Replacements in a minibinder against a Tdi1 C-terminal domain protein

A phenylalanine on one of the target's helices sits in the middle of this site, with a hydrophobic loop on one side and a C-terminal strand on the other. The target is a T6SS immunity protein Tdi1 C-terminal domain-containing protein from Acidobacteriota, possibly a single domain of it, and the binder is a 64-residue minibinder.

Target: MAGYFLVDHPDVNRLLSEWRWLCPQSMGLVAKSAFGDLFLHDETGKVFKLDIAIGKLTEVAQSETEFRKLACTKEKREEWFAESDELAAMERGLKPDQDQCIAFKIPIVFTEGGSPDNAYVGSLYERASFLGDLNRQLSQLPDGSKVRLRIQK

Starting binder: QFSFEGEPDPNGEYTPDEVIEELLAEAEGNPAEIISMILTILAKLFGMTAEELEEIEKKLEELL

That phenylalanine, Phe130, meets Phe2 near the binder's N terminus and Met37, Thr40 and Ile41 of its second helix. The binder's strand pairs with the target's along Arg148 to Gln152, while its second and third helices cover target Lys105, Ile106 and Phe110. Residues numbered above 100 always belong to the target.

Structures and outcomes are computed rather than measured, with each effect resting on a model's assessment of the predicted interface. Each mutant is compared with the parent, the best design up to that point.

Mutant 1. The replacement p.Phe2Glu, in the N-terminal loop, is predicted to be severely damaging. Phe2 nestles among target Phe130, Leu149 and Ile151, whereas glutamate finds no lasting partner. The pose shifts, and binder Gln1 and Ser3 lose their backbone hydrogen bonds to Gln152 and Arg150. A carboxylate probably cannot occupy this hydrophobic patch, which would leave the strand without its anchor.

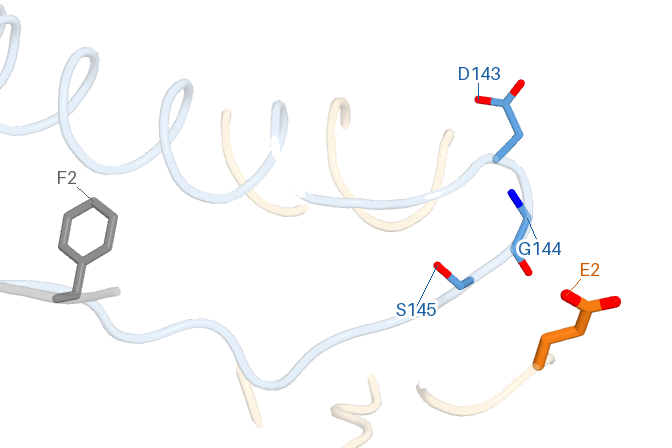
The p.Phe2Glu site with the old binder laid onto the new pose, showing the old side chain in gray, the new in orange and target Asp143, Gly144 and Ser145 in blue. Each close-up shows one of several predicted models, with close polar atoms joined by dashes; the discussion ignores those that don't recur across predictions.

Mutant 2. With p.Phe4Thr in the strand and p.Glu22Ala in the first helix, predicted affinity falls. Threonine hydrogen-bonds to target Gln137 and still touches Leu149, but gives up the ring's contacts with Leu134, Leu138 and Val147. Ala22 settles against Ile151, which glutamate only grazed. An underfilled hydrophobic groove is the likely cost, although the two replacements are not separated.

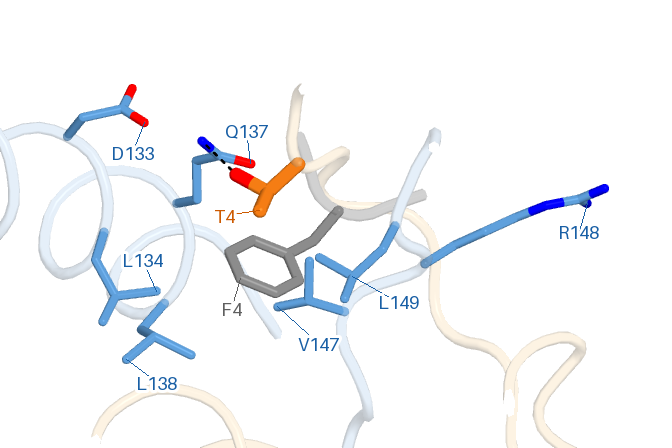
Binder p.Phe4Thr among target Leu134, Gln137, Leu138, Val147 and Leu149.

Mutant 3. The pair p.Leu23Phe and p.Ile35His, in the first and second helices, is disfavored by the calculation. Phe23 keeps target Leu149 and adds Ile151, but His35 loses isoleucine's contact with Lys105, and binder Ser36 no longer hydrogen-bonds to Tyr120. The losses along the second helix may outweigh the added packing.

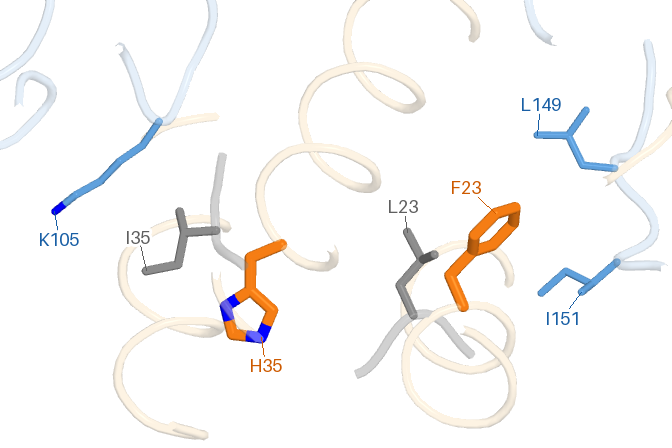
Binder p.Leu23Phe and p.Ile35His with target Lys105, Leu149 and Ile151.

Mutant 4. Together, p.Leu45Met in the second helix and p.Leu53Ala in the third are predicted to be tolerated, without gain, so the parent stays. Met45 reaches target Leu149 as well as Val147, while the binder's new alanine keeps Phe110 and lets go of Ile106. Small gains and losses may cancel.

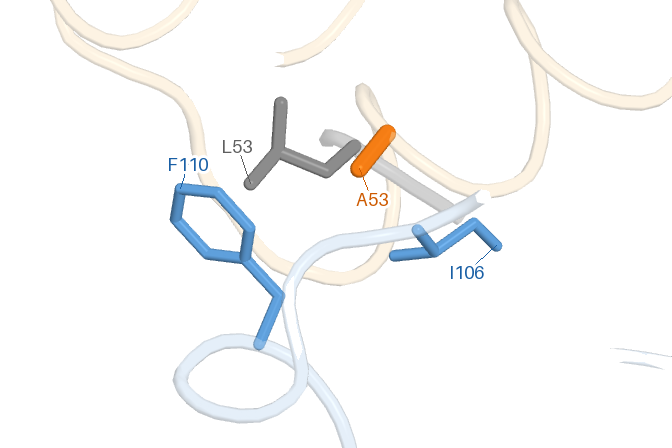
Binder p.Leu53Ala beside target Ile106 and Phe110.

Mutant 5. The strand replacement p.Ser3Gln leaves predicted affinity about level. Glutamine preserves the backbone pairing with target Arg150 and the hydrogen bond to Gln152, adding some packing against the latter. This position seems to work mainly through its backbone.

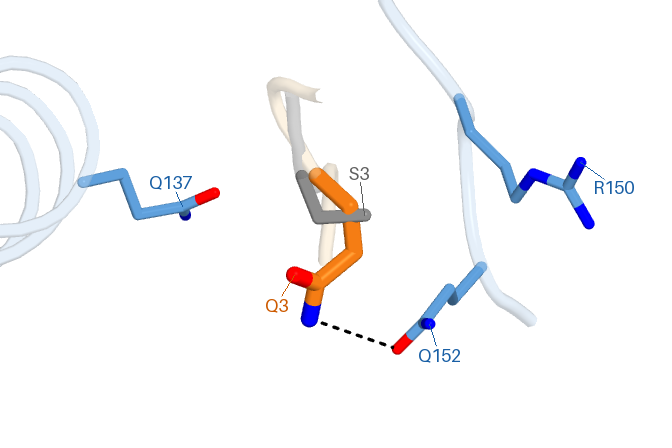
Binder p.Ser3Gln with target Gln137, Arg150 and Gln152.

Mutant 6. Combining p.Glu22Lys in the first helix with p.Thr40Gln in the second is predicted to be very harmful. The model cannot place the binder reliably, so there are no new contacts to interpret. In the parent, Thr40 rests on target Phe130, where a longer polar side chain might fit poorly, but the charge reversal at binder position 22 could also contribute.

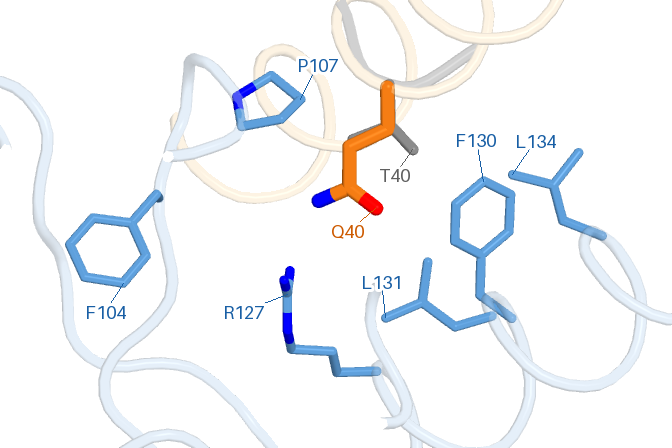
Binder p.Thr40Gln with target Phe104, Pro107, Phe130, Leu131 and Leu134.

Mutant 7. The replacements p.Ser3Glu in the strand and p.Tyr14Ile in the following loop are predicted to be harmless, though no improvement. Glu3 retains serine's hydrogen bonds, again suggesting an undemanding position. Ile14 touches target Val147, in place of tyrosine's packing on Arg148 and Leu149 and its hydrogen bond to the Leu149 backbone. That bond appears dispensable here.

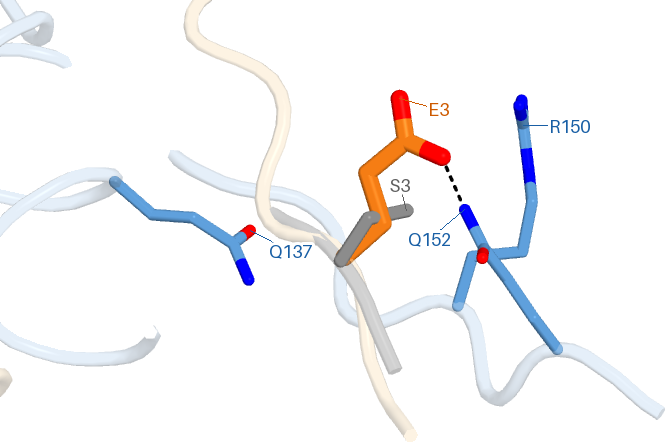
Binder p.Ser3Glu near target Gln137, Arg150 and Gln152.

Mutant 8. In the first helix, p.Glu26Tyr is neither favored nor disfavored by the calculation. Tyrosine lies against target Ile151 as glutamate does, but cannot form the salt bridge with Lys153. An ion pair at the end of the target chain plausibly contributes little, since water competes for both charges.

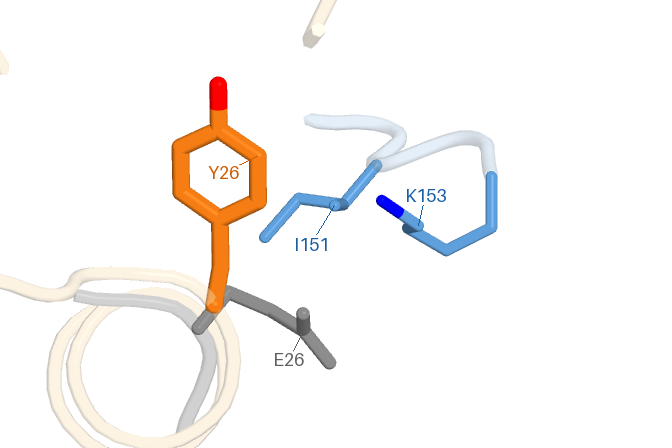
Binder p.Glu26Tyr beside target Ile151 and Lys153.

Mutant 9. With p.Phe2Thr in the N-terminal loop and p.Thr40Ala in the second helix, predicted affinity falls steeply. No trustworthy arrangement of the complex emerges. Both original side chains touch target Phe130, so shrinking them together probably strips packing from the center of the site. Their separate shares are unknown.

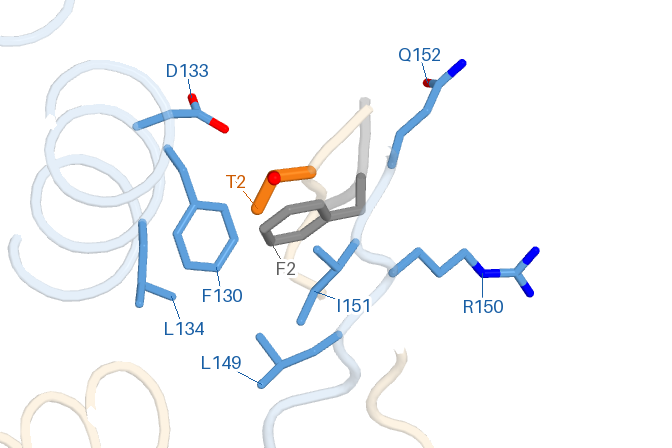
Binder p.Phe2Thr with target Phe130, Leu134, Leu149 and Ile151.

Mutant 10. The pair p.Leu45Phe and p.Met48Ile, in the second helix and the loop after it, is strongly disfavored by the calculation. Phe45 meets target Leu138 and Leu141 instead of Val147, and Ile48 loses methionine's faint contact with Phe110. The binder strand changes register, with Ser3 now paired to Gln152 and Glu5 to Arg150. The bulkier ring may be displacing the strand from its groove.

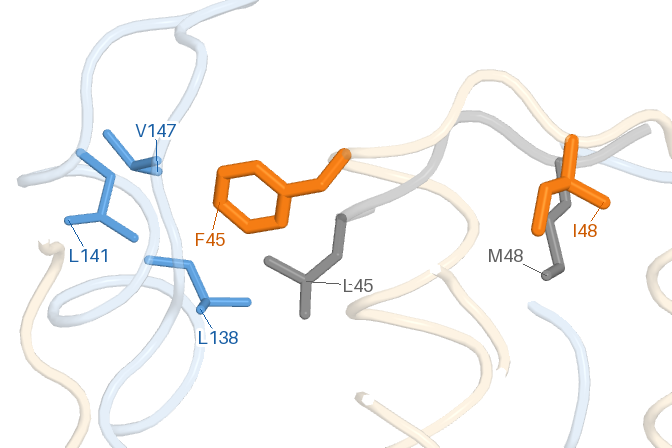
Binder p.Leu45Phe and p.Met48Ile with target Leu138, Leu141 and Val147.

Mutant 11. The third-helix replacement p.Glu54Asp is predicted to be tolerated, with little change either way. Aspartate keeps the charge but, being a methylene shorter, only brushes target Ile106. Glutamate's packing there seems to matter little.

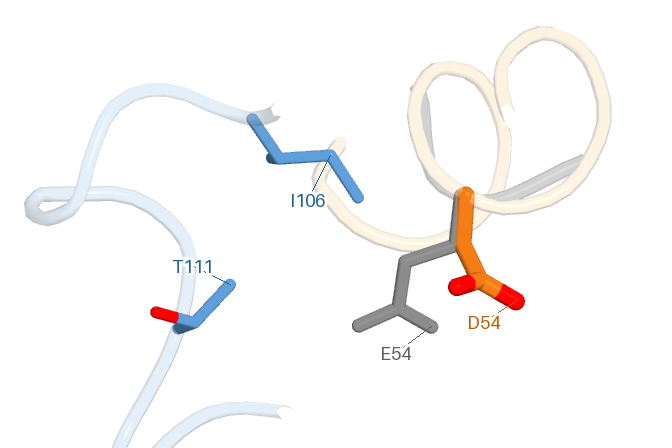
Binder p.Glu54Asp near target Ile106 and Thr111.

Mutant 12. Predicted affinity after p.Lys44Leu and p.Ala50Leu, in the second and third helices, is essentially unchanged. Leu44 still touches target Leu138, but loses Leu134 and has no amine to hydrogen-bond with the backbone of target Ala53. Leu50 adds Ile106 to alanine's contact with Phe110, which may compensate.

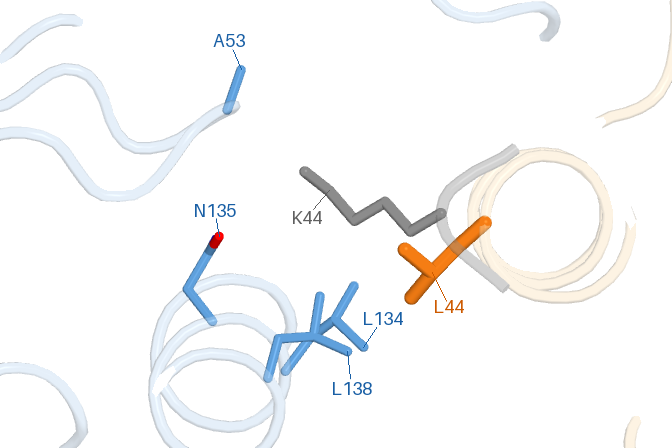
Binder p.Lys44Leu among target Ala53, Leu134, Asn135 and Leu138.

Mutant 13. In the same two helices, p.Thr40Leu with p.Ala50Val is predicted to be damaging. Leu40 contacts target Pro107 and Leu134 in place of Phe130, and Val50 hardly reaches Phe110. Binder Lys44 also loses its bond to target Ala53. Since a larger residue at position 50 is accepted in mutant 12, crowding at position 40 is the likelier explanation, though it is not tested alone.

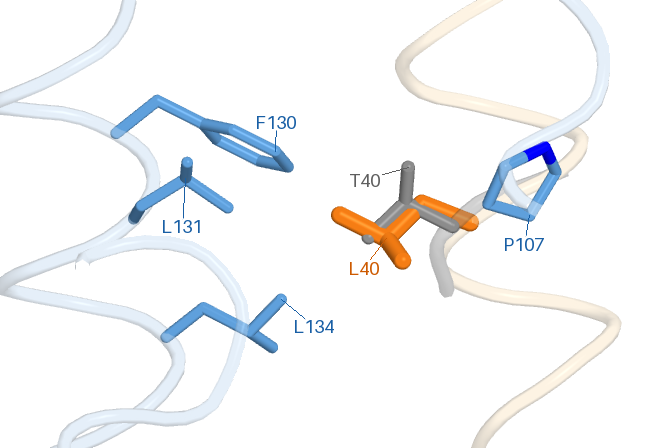
Binder p.Thr40Leu among target Pro107, Phe130, Leu131 and Leu134.

Mutant 14. The combination of p.Glu7Asp in the strand and p.Glu22Gln in the first helix is predicted to be advantageous. Where Glu7 simply leans on target Arg148, Asp7 adds a salt bridge to it and pairs with the Lys146 backbone. Gln22 turns a marginal contact into a hydrogen bond with the Leu149 backbone and packing on Leu149 and Ile151. Unlike a carboxylate, an amide can donate to a backbone carbonyl, and it may sit more comfortably beside hydrophobic residues. Either replacement could account for the gain, and both pass into the new parent.

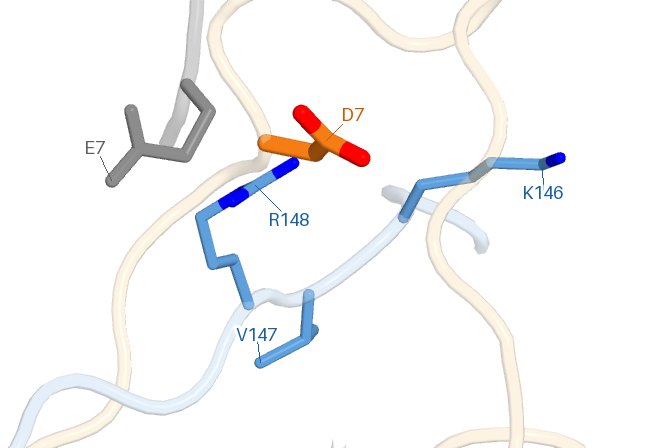
Binder p.Glu7Asp beside target Lys146, Val147 and Arg148.

Mutant 15. Near the start of the second helix, p.Ala32Asp is predicted to be highly damaging. Aspartate keeps alanine's contact with target Tyr120 and gains a salt bridge to Lys105, while binder Gln22 loses its packing on Leu149. These contacts do not explain so large a drop. The cost of partly burying a charge is one possibility.

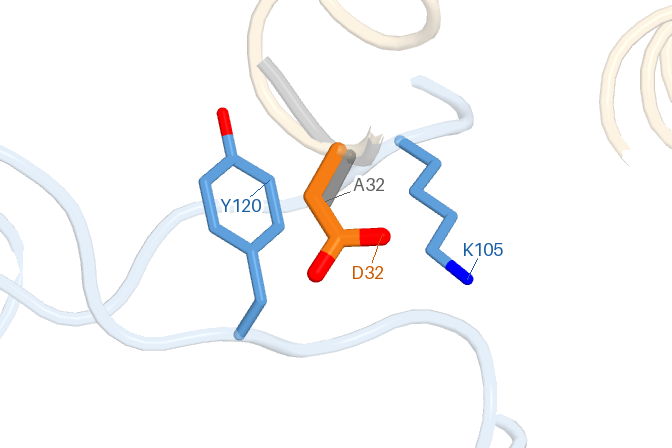
Binder p.Ala32Asp with target Lys105 and Tyr120.

Mutant 16. With p.Gly6Leu in the strand, predicted affinity rises sharply. Glycine only skims target Leu141 and Lys146, whereas leucine fits among Gln137, Leu138, Val147 and Leu149 and hydrogen-bonds to Gln137 through its backbone. The strand slides by two residues: Leu6 takes the former place of Phe4, Phe4 moves onto Phe130 and Ile151, and Ser3 pairs with Gln152. Mutant 10 shows a similar register with glycine still at position 6, so the benefit probably comes from filling the groove rather than from the slide alone. This mutant becomes the parent.

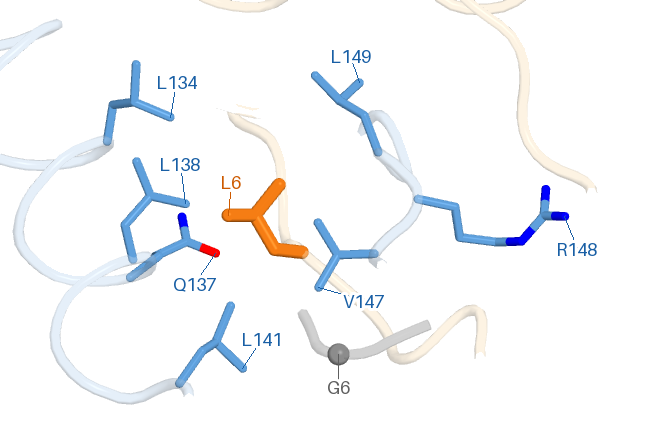
Binder p.Gly6Leu, with the old binder laid onto the new pose, among target Gln137, Leu138, Leu141, Val147 and Leu149.

Mutant 17. The pair p.Leu23Phe and p.Glu54Ile, in the first and third helices, is predicted to be harmless but brings no gain, and is not kept. Phe23 firms up a weak contact with target Leu149, and binder Ile54 touches Ile106 as glutamate does. The result hints that His35 is the liability in mutant 3, although the parents differ.

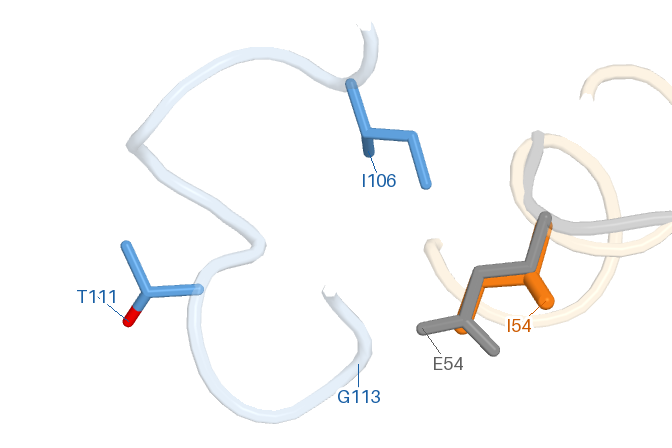
Binder p.Glu54Ile near target Ile106, Thr111 and Gly113.

Mutant 18. The second-helix replacements p.Leu39Ile and p.Lys44His leave predicted affinity much as it is. Ile39 retains target Ile106 but not Lys105. His44 lies against Phe110 and Leu138, without lysine's hydrogen bonds to target Ala53 and Asn135. As in mutant 12, the lysine's polar contacts appear replaceable.

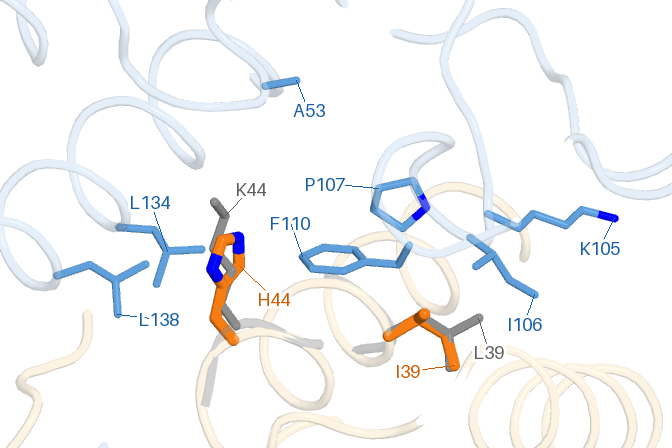
Binder p.Lys44His and p.Leu39Ile with target Ala53, Lys105, Ile106, Phe110 and Leu138.

Mutant 19. Introducing p.Pro8Asp in the strand and p.Leu39Tyr in the second helix is heavily disfavored by the calculation. Asp8, like proline, stays at the fringe of the interface, and Tyr39 keeps leucine's partners, target Lys105 and Ile106. Binder Glu5, Leu6 and Asp7 lose packing on Gln152, Val147 and Arg150, respectively. The contacts explain the drop only in part, and either the loss of proline's rigidity or the bulk of tyrosine could be involved.

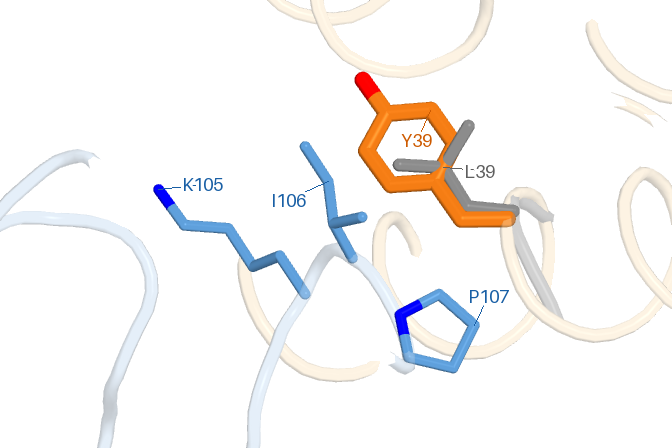
Binder p.Leu39Tyr beside target Lys105, Ile106 and Pro107.

The best design is mutant 16, which carries p.Gly6Leu, p.Glu7Asp and p.Glu22Gln. Its interface is modelled with confidence, and the calculation favors it over the starting binder by a wide margin.

Final binder: QFSFELDPDPNGEYTPDEVIEQLLAEAEGNPAEIISMILTILAKLFGMTAEELEEIEKKLEELL

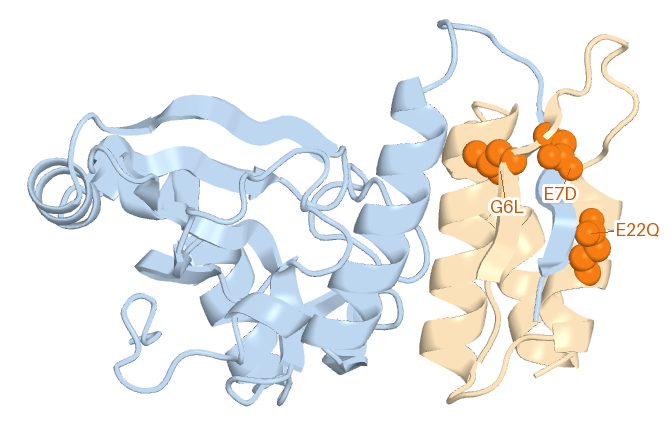
The whole final complex, with the target in pale blue, the binder in pale orange and side chains that differ from the start as orange spheres.

Against this target, the predictions favor a binder strand that pairs with the backbone from Lys146 to Gln152 and fills the adjacent groove with large hydrophobic side chains. In the final register, binder Phe4 covers target Phe130, Leu134, Leu149 and Ile151, while Leu6 covers Leu138 and Val147. Acidic Asp7 and Asp9 now meet target Arg150 and Arg148, and the neutral amide of Gln22 bonds to the Leu149 backbone.

Along the binder's second helix, the predictions favor keeping a small, uncharged Ala32 against target Tyr120. On the less direct evidence of paired replacements, they also favor threonine at position 40 against Phe130, aliphatic residues at 35 and 39 by Lys105 and Ile106, and leucine or methionine at 45. Binder positions 3, 26, 44 and 54 are more permissive. The changes to avoid are small or charged substitutes for the groove's hydrophobic anchors, aspartate at 32 despite its salt bridge and, more tentatively, aromatic bulk at 39 or 45 and the loss of Pro8.